# Reshaping an antibody's interface with the HscB J domain

The target was the J domain of HscB from Xenorhabdus nematophila, a co-chaperone involved in iron-sulfur protein assembly. Its site was mostly helical, with leucines and phenylalanines set among charged and polar residues.

Target sequence: DYFTLFGLPARYALDRELLATRYQELQRQFHPDRFANQPEREKTLALQQATTINTGYQTLKHPLKRAEYMLSQ

Starting antibody Fv: VH: QVQLVQSGAEVKKPGASVKVSCKAFGYTFTDAFAHWVRQAPGQGLEWVGWIYLVSGMTLYAQKFQGRVTMTRDTSISTAYMELSRLRSDDTAVYYCARTSLGNRNAMDSWGQGTMVTVSS VL: DIQMTQSPSSVSASVGDRVTIACQASQYIKNYLNWYQQRPGKAPQLLIYAASKLQSGVPSRFSGSGSGTDFTLTINSLQPEDFATYYCQQDYGSAWTFGGGTKLEIK

Predicted complex (target, then binder):
């Protein structure tokens, strides 16, 4: 789930600065430029990972989206 | 505050495979990357690759592509590196190291190392 | 891959001396440069990350500087426990690479 993705406890109350920091570090690790010289499979997996990281961040950083996500689980 | 404990020394023949384990204590296993770094006797450090412990996604140094496989078992907080088609120049100490999400992805915790000797 | 060139490959110094170790990247790596200490028979330990930030628990006599392609580790007032091998390492590119190491020996 998205809390696991960012290494956060699965609670509505979260540290927004920590979330933003972990997002930035994950985005750096999975940035497409780092995979330019990798085989196509690894490029595809990195893109999928980057997309999941973006979606997870947008979901968790917004209080209403976070609540809706937790209820959907 | 991570402690990484690696499996014991291995002696292998050319052509064989070796699988080294790295068990983690004292942190949330799934919020980190595990790295493998090797050091041939009397030589410097050589990065082998990483595994993202959340998803299992890997990236390997080009030199090892096709011969190395990194996996993890989150239920026992353990990362693995398997190196196949061993040859004598694979003789080295193999370290696991952790980077965590936070301020920077530096390798801030290291296992004790696993000596892998490849000889006929 | 990004090549990391360390100099010198070895240096002899006395307790109390100031030692400077250089590390040069083959391309621009911002401040994505880390320094490690490895004592004989031991695993490496992180000293400096992000070129200049001191890892928790590392003595203040260690410092790092530089950005771009040229980086320096400085050890002020050497202590007996500082005699070890030092490695720089970049985490900017897709493949992470280490410098060749600098062995610091007692004179």
């Amino acid at each position: 789930d998205y809390f696991t993705l960012f290494g956060l406890p699965a609670r509505y109350a979260l540290d927004r600065e920590l979330l933003a920091t972990r997002y930035q570090e994950l985005q750096r690790q999975f940035h497409p430029d780092r995979f330019a010289n990798q085989p196509e499979r690894e490029k595809t997996l990195a893109l999928q990972q980057a997309t999941t990281i973006n979606t997870g961040y947008q979901t968790l950083k917004h209080p209403l989206k976070r609540a809706e996500y937790m209820l959907s689980q | 505050q991570v402690q990484l404990v690696q499996s014991g020394a291995e002696v292998k023949k050319p052509g064989a495979s070796v699988k080294v384990s790295c068990k983690a204590f004292g942190y949330t296993f799934t919020d980190a990357f595990a790295h493998w770094v090797r050091q041939a006797p009397g030589q410097g450090l050589e990065w082998v690759g990483w595994i993202y412990l959340v998803s299992g996604m890997t990236l390997y140094a080009q030199k090892f592509q096709g011969r190395v496989t990194m996996t993890r078992d989150t239920s026992i907080s353990t990362a693995y590196m398997e190196l196949s088609r061993l040859r004598s120049d694979d003789t080295a100490v193999y370290y696991c190291a952790r980077t965590s999400l936070g301020n920077r992805n530096a390798m801030d915790s290291w296992g004790q190392g696993t000596m892998v000797t490849v000889s006929s | 891959d990004i090549q990391m060139t360390q100099s010198p490959s070895s240096v002899s110094a006395s307790v109390g001396d100031r030692v400077t170790i250089a590390c040069q990247a083959s391309q621009y790596i911002k401040n994505y440069l880390n320094w490690y200490q490895q004592r004989p028979g031991k695993a490496p330990q992180l000293l400096i990350y992000a070129a200049s930030k001191l890892q928790s628990g590392v003595p203040s006599r260690f410092s790092g500087s530089g950005s771009g392609t040229d980086f320096t580790l400085t050890i002020n007032s050497l202590q007996p426990e500082d005699f070890a091998t030092y490695y720089c390492q970049q985490d900017y590119g897709s493949a992470w690479t280490f410098g060749g190491g600098t062995k610091l020996e007692i004179k």

Binder residues are marked HC (heavy chain) or LC (light chain), and unmarked residues belong to the target. Numbering is sequential along each chain. Each mutant was compared with the template, the best design up to that point. All structures and binding outcomes were computed, not measured.

## 1. HC F33Y and LC S94N

HC F33, in CDR-H1, rested against L26, Q29 and F30. LC S94, in CDR-L3, touched R34 and hydrogen-bonded to its backbone. With both replaced, engagement was predicted to be impaired. No reliable pose emerged, so neither replacement could be singled out.

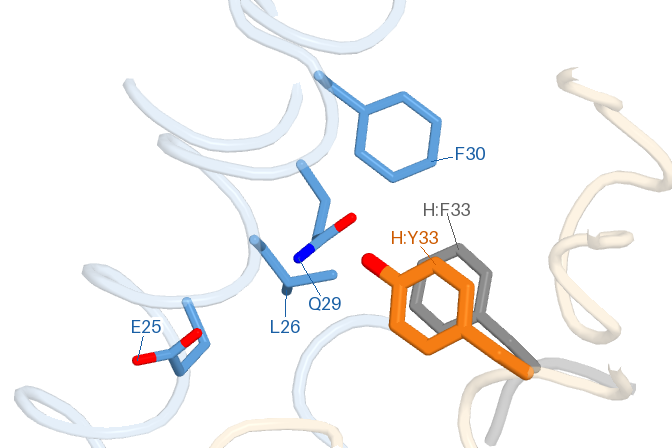
HC F33Y beside E25, L26, Q29 and F30, with the old side chain gray, the new one orange and target residues blue. Here and below, any dashes link polar atoms that lie close in one sampled model; the text counts only contacts that most of the models share.

## 2. HC L59R and LC Y32D

HC L59, in CDR-H2, contacted F35 and Q38, while LC Y32, in CDR-L1, lay against R28. The prediction flagged a possible affinity loss. The pose was uncertain, but trading two packing side chains for charged ones may have been costly.

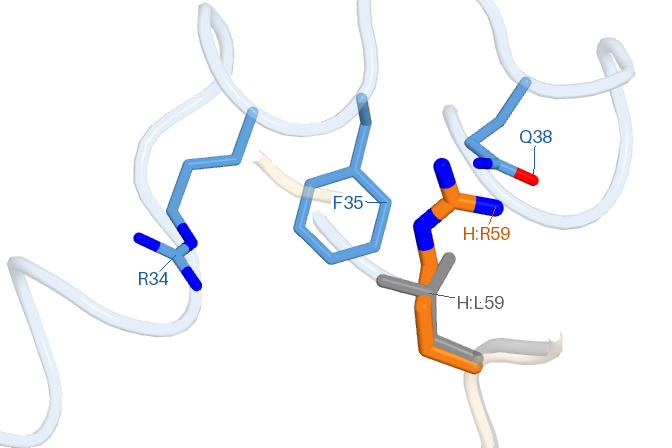
HC L59R, laid onto the template's pose, near R34, F35 and Q38.

## 3. HC Y52T and LC Y92L

HC Y52, in CDR-H2, nestled among L5, L26, F30 and Q49 and hydrogen-bonded to the L5 backbone. LC Y92 bonded to R34 through its own backbone. The mutant complex was predicted to be far looser. It could not be modelled confidently, though threonine was plausibly too small to fill the ring's space.

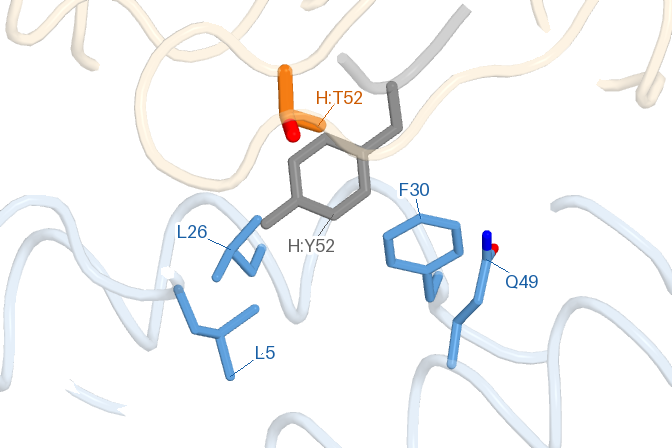
HC Y52T among L5, L26, F30 and Q49.

## 4. HC L101A and LC D91R

HC L101, in CDR-H3, leaned on R22 and L26. LC D91 formed a salt bridge with R28, and its backbone hydrogen-bonded to R28 and R34. After these replacements, the binder was expected to hold on much more loosely. There was no dependable pose, but an arginine facing two target arginines could have been repelled, and alanine offered less packing surface.

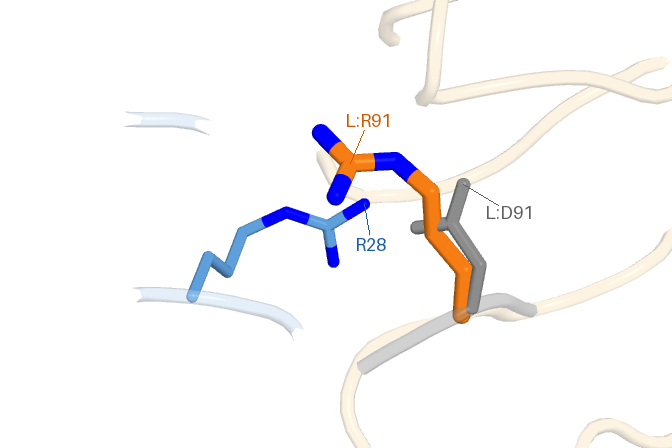
LC D91R, laid onto the template's pose, beside R28.

## 5. HC L59N and LC D91N

Asparagine replaced both the leucine touching F35 and Q38 and the aspartate paired with R28. This variant was predicted to bind far less strongly, and its placement was unresolved. Asparagine has aspartate's shape without its charge, suggesting that the salt bridge mattered, although HC L59N may have contributed.

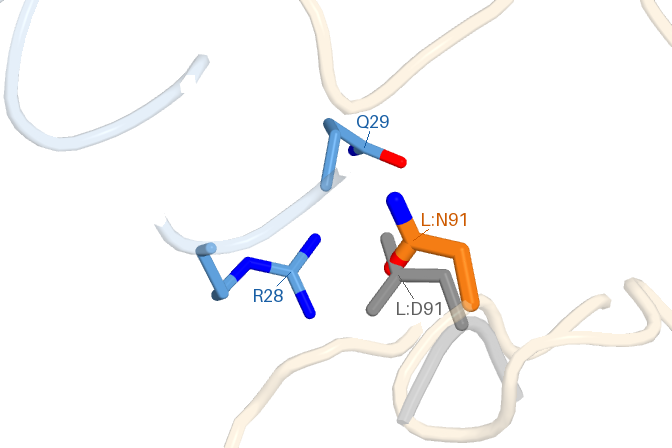
LC D91N near R28 and Q29.

## 6. HC L59A and HC N105K

HC L59 met F35 and Q38, and HC N105, in CDR-H3, met Q29. For predicted binding, the pair of replacements was detrimental. Neither new residue kept a stable contact, and HC V54 lost touch with L5. Alanine was probably too short, and lysine perhaps ill suited to an arginine-rich surface.

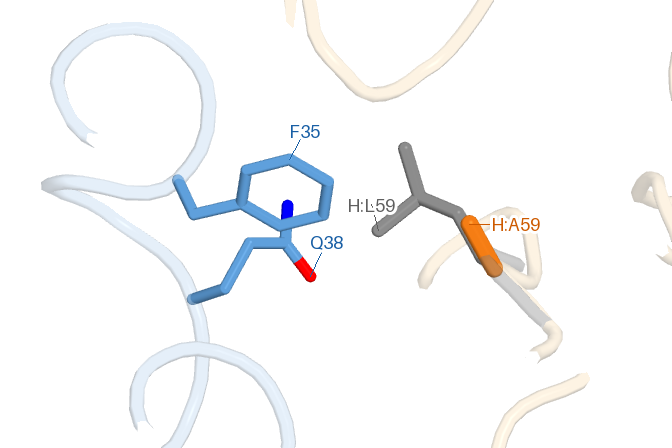
HC L59A opposite F35 and Q38.

## 7. HC D31Y and LC W96Y

HC D31, in CDR-H1, only grazed R22, and LC W96, in CDR-L3, brushed Q29 and R34. With tyrosine at both positions, predicted engagement was greatly enhanced, and this mutant became the template.

HC Y31 settled against G7, and LC Y96 hydrogen-bonded to Q29. HC W50 also bonded to Q29 and HC V54 reached T4, while LC S94 lost its bond to the R34 backbone. Both tyrosines seemingly put marginal positions to use, though their contributions could not be separated.

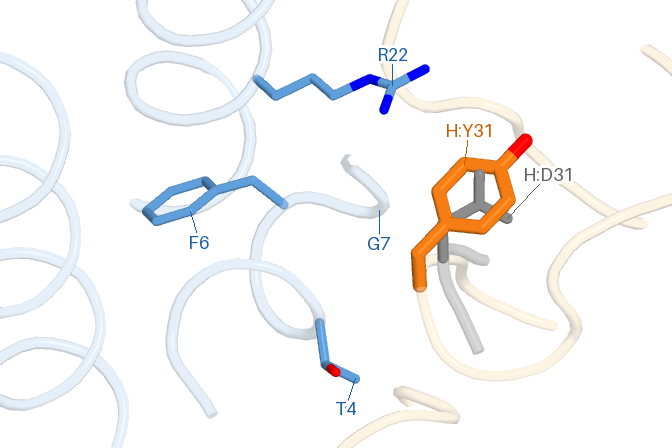
HC D31Y near T4, F6, G7 and R22.

## 8. HC T30E and LC S94Q

HC T30 skimmed T4, and LC S94 rested on R34. The prediction suggested little change in affinity, so the template stayed. HC E30 hardly reached R22, whereas LC Q94 touched D33 and R34 and hydrogen-bonded to N37 and the D33 backbone. Losses may have cancelled those gains: HC Y31 left G7, and the bonds from HC N105 to Q29 and LC Y92 to R34 disappeared.

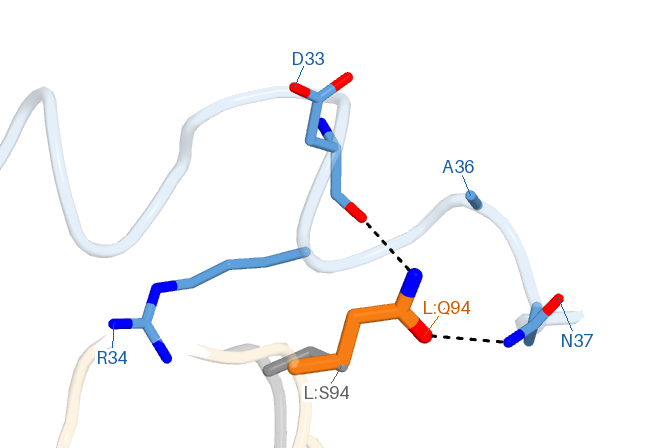
LC S94Q alongside D33, R34, A36 and N37.

## 9. HC S55Y and LC D91G

HC S55, in CDR-H2, hydrogen-bonded to Q49, while LC D91 held R28 and R34. The resulting complex was computed to be much looser than the template's. No trustworthy structure was available, but glycine could not supply a salt bridge, and tyrosine may have crowded Q49.

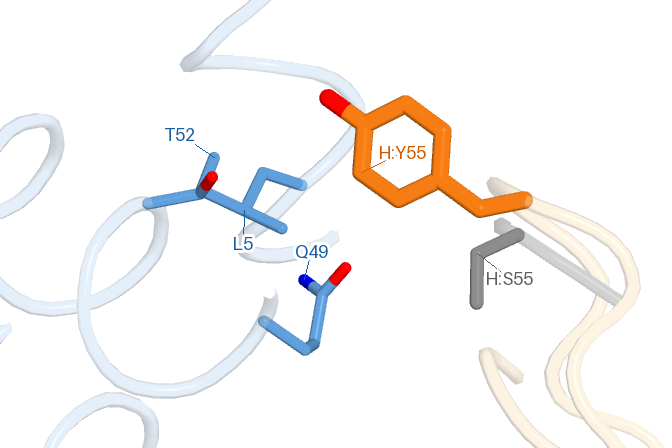
HC S55Y near target residues L5, Q49 and T52.

## 10. HC Y52F and HC S55T

HC Y52 bonded to the L5 backbone and contacted L26, F30 and Q49, and HC S55 bonded to Q49. After both replacements, the binder was predicted to hold on more tightly, and it became the template.

HC F52 packed against L5, L26 and F30, while HC T55 kept the Q49 bond and added packing there. HC Y31 gained contact with F6 and bonds to E25 and the R22 backbone, although HC F33 left L26 and HC W50 lost its Q29 bond and F30 contact. Together with mutant 3, this suggested that the ring at HC 52 mattered more than its hydroxyl.

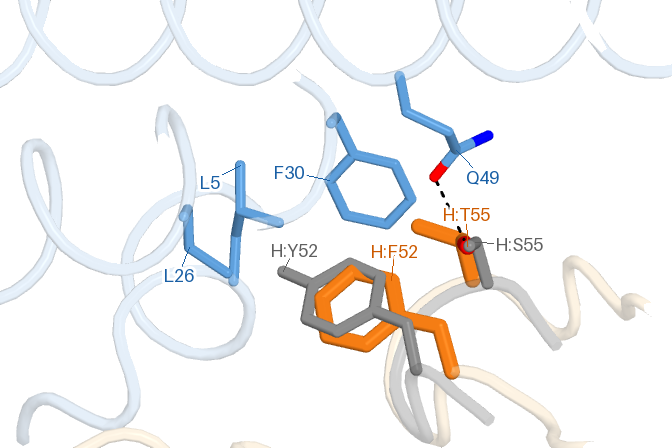
HC Y52F and HC S55T with L5, L26, F30 and Q49.

## 11. HC L59R and HC N105L

HC L59 now lay against Q38 and E42, and HC N105 hydrogen-bonded to Q29. Modelling flagged a possible drop in affinity. HC R59 retained only Q38, and HC L105 touched E25. Leucine's side chain cannot hydrogen-bond, and losing that link to Q29, along with bonds to the R22 and R34 backbones, may have outweighed packing gained elsewhere.

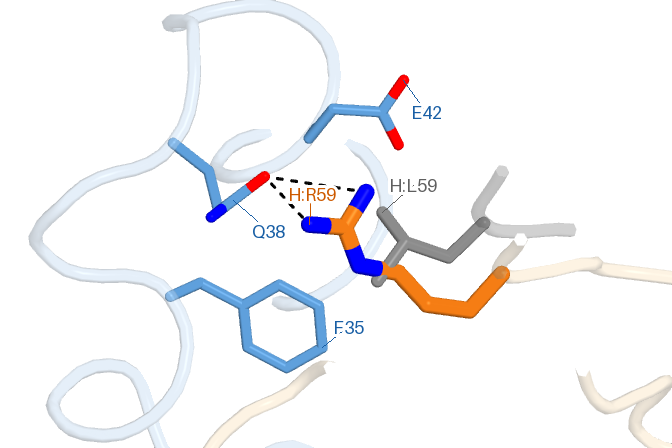
HC L59R beside F35, Q38 and E42.

## 12. HC M57I and LC G93N

HC M57, in CDR-H2, spanned F30, F35, L45, A46 and Q49, while LC G93 scarcely met R34. The mutant complex was predicted to be tighter, and both replacements entered the template.

The pose shifted, with HC I57 against F30, L45 and Q49 and the LC N93 backbone bonded to R34. HC F33 regained L26, HC W50 regained F30 and HC L59 reached R34, though HC Y31 lost its bonds to R22 and E25. The benefit may have come from this overall reseating.

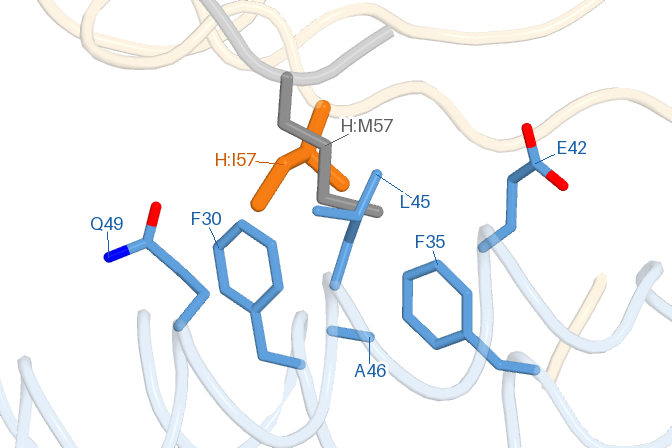
HC M57I among F30, F35, L45, A46 and Q49.

## 13. HC F33L and HC L101Y

HC F33 covered L26, Q29 and F30, and HC L101 covered R22, E25 and L26. This variant was expected to bind much less strongly. HC L33 kept only Q29, HC Y101 exchanged R22 for Q29, and LC D91 lost its R28 salt bridge and Q29 bond. Thinner hydrophobic packing and a disturbed polar network probably both contributed.

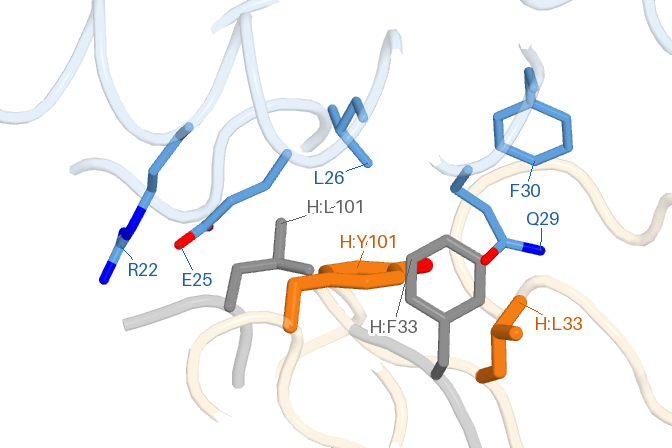
HC L101Y and HC F33L facing R22, E25, L26, Q29 and F30.

## 14. HC Y31F and HC L101H

HC Y31 lay across L5, F6, G7 and R22, and HC L101 touched R22, E25 and L26. The combination was detrimental to computed binding. HC F31 still found F6, R22, E25 and L26, but HC H101 made no lasting contact, and LC D91 lost its Q29 bond and a salt bridge to R34. The more polar histidine may have been a poor substitute for leucine.

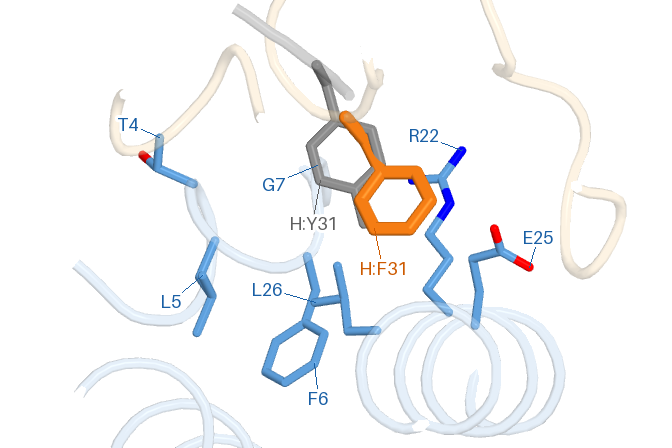
HC Y31F near L5, F6, G7, R22, E25 and L26.

## 15. HC Y31Q and LC D91P

HC Y31 contacted L5 through G7 and R22, while LC D91 formed salt bridges with R28 and R34 and bonded to Q29. With these replaced, predicted engagement was severely impaired. HC Q31 had no consistent partner, LC P91 kept only a backbone bond to R34, and HC N105 lost its Q29 bond. Removing both aromatic packing and charge pairing likely explained the drop.

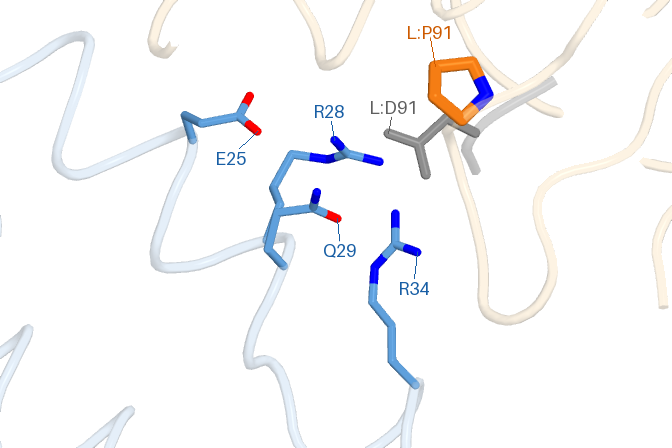
LC D91P beside E25, R28, Q29 and R34.

## 16. HC V54H and LC S94E

HC V54, in CDR-H2, lightly brushed T4 and L5, and LC S94 sat against R34. After the replacements, the binder was predicted to hold on more loosely. HC H54 packed against T4 and L5 and the LC E94 backbone bonded to R34, while HC T55 lost its packing with Q49. These mixed changes did not clearly explain the result.

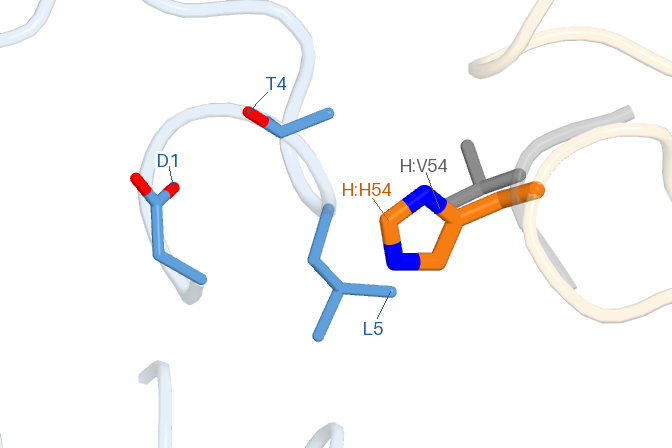
HC V54H near D1, T4 and L5.

## What the predictions favored

Mutant 12 was the best design overall, with predicted binding far better than the start's. It carried HC D31Y, HC Y52F, HC S55T, HC M57I, LC G93N and LC W96Y.

Final sequence: VH: QVQLVQSGAEVKKPGASVKVSCKAFGYTFTYAFAHWVRQAPGQGLEWVGWIFLVTGITLYAQKFQGRVTMTRDTSISTAYMELSRLRSDDTAVYYCARTSLGNRNAMDSWGQGTMVTVSS VL: DIQMTQSPSSVSASVGDRVTIACQASQYIKNYLNWYQQRPGKAPQLLIYAASKLQSGVPSRFSGSGSGTDFTLTINSLQPEDFATYYCQQDYNSAYTFGGGTKLEIK

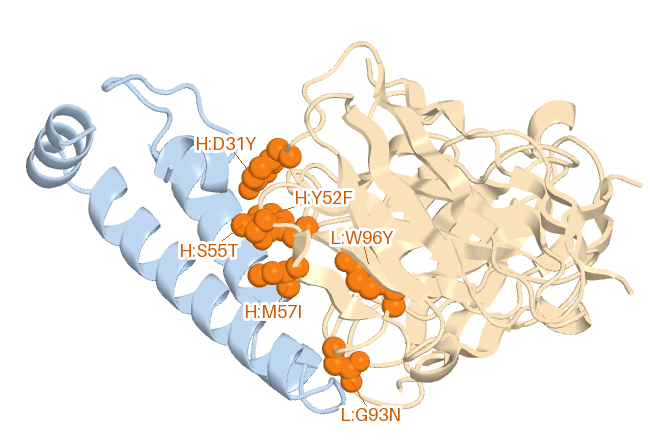
The final complex, with the target pale blue, the binder pale orange and side chains differing from the start as orange spheres.

Over the hydrophobic surface around L5, L26 and F30, the predictions favored aromatic rings at HC 31, HC 33 and HC 52, alongside the unvaried HC W50. They preferred aliphatic side chains nearby: isoleucine at HC 57 and leucine at HC 59 and HC 101. The favored polar partners were HC T55 for Q49, HC N105 and LC Y96 for Q29, and especially LC D91 for R28 and R34, supported by the CDR-L3 backbone.

Because replacements came in pairs, each preference remained an inference. The clearest change to avoid was removing the LC D91 carboxylate, since every mutant lacking it had far worse predicted binding. The predictions also discouraged losing the rings at HC 31, HC 33 or HC 52, adding a hydroxyl to HC F33, and replacing HC L59, HC L101 or HC N105.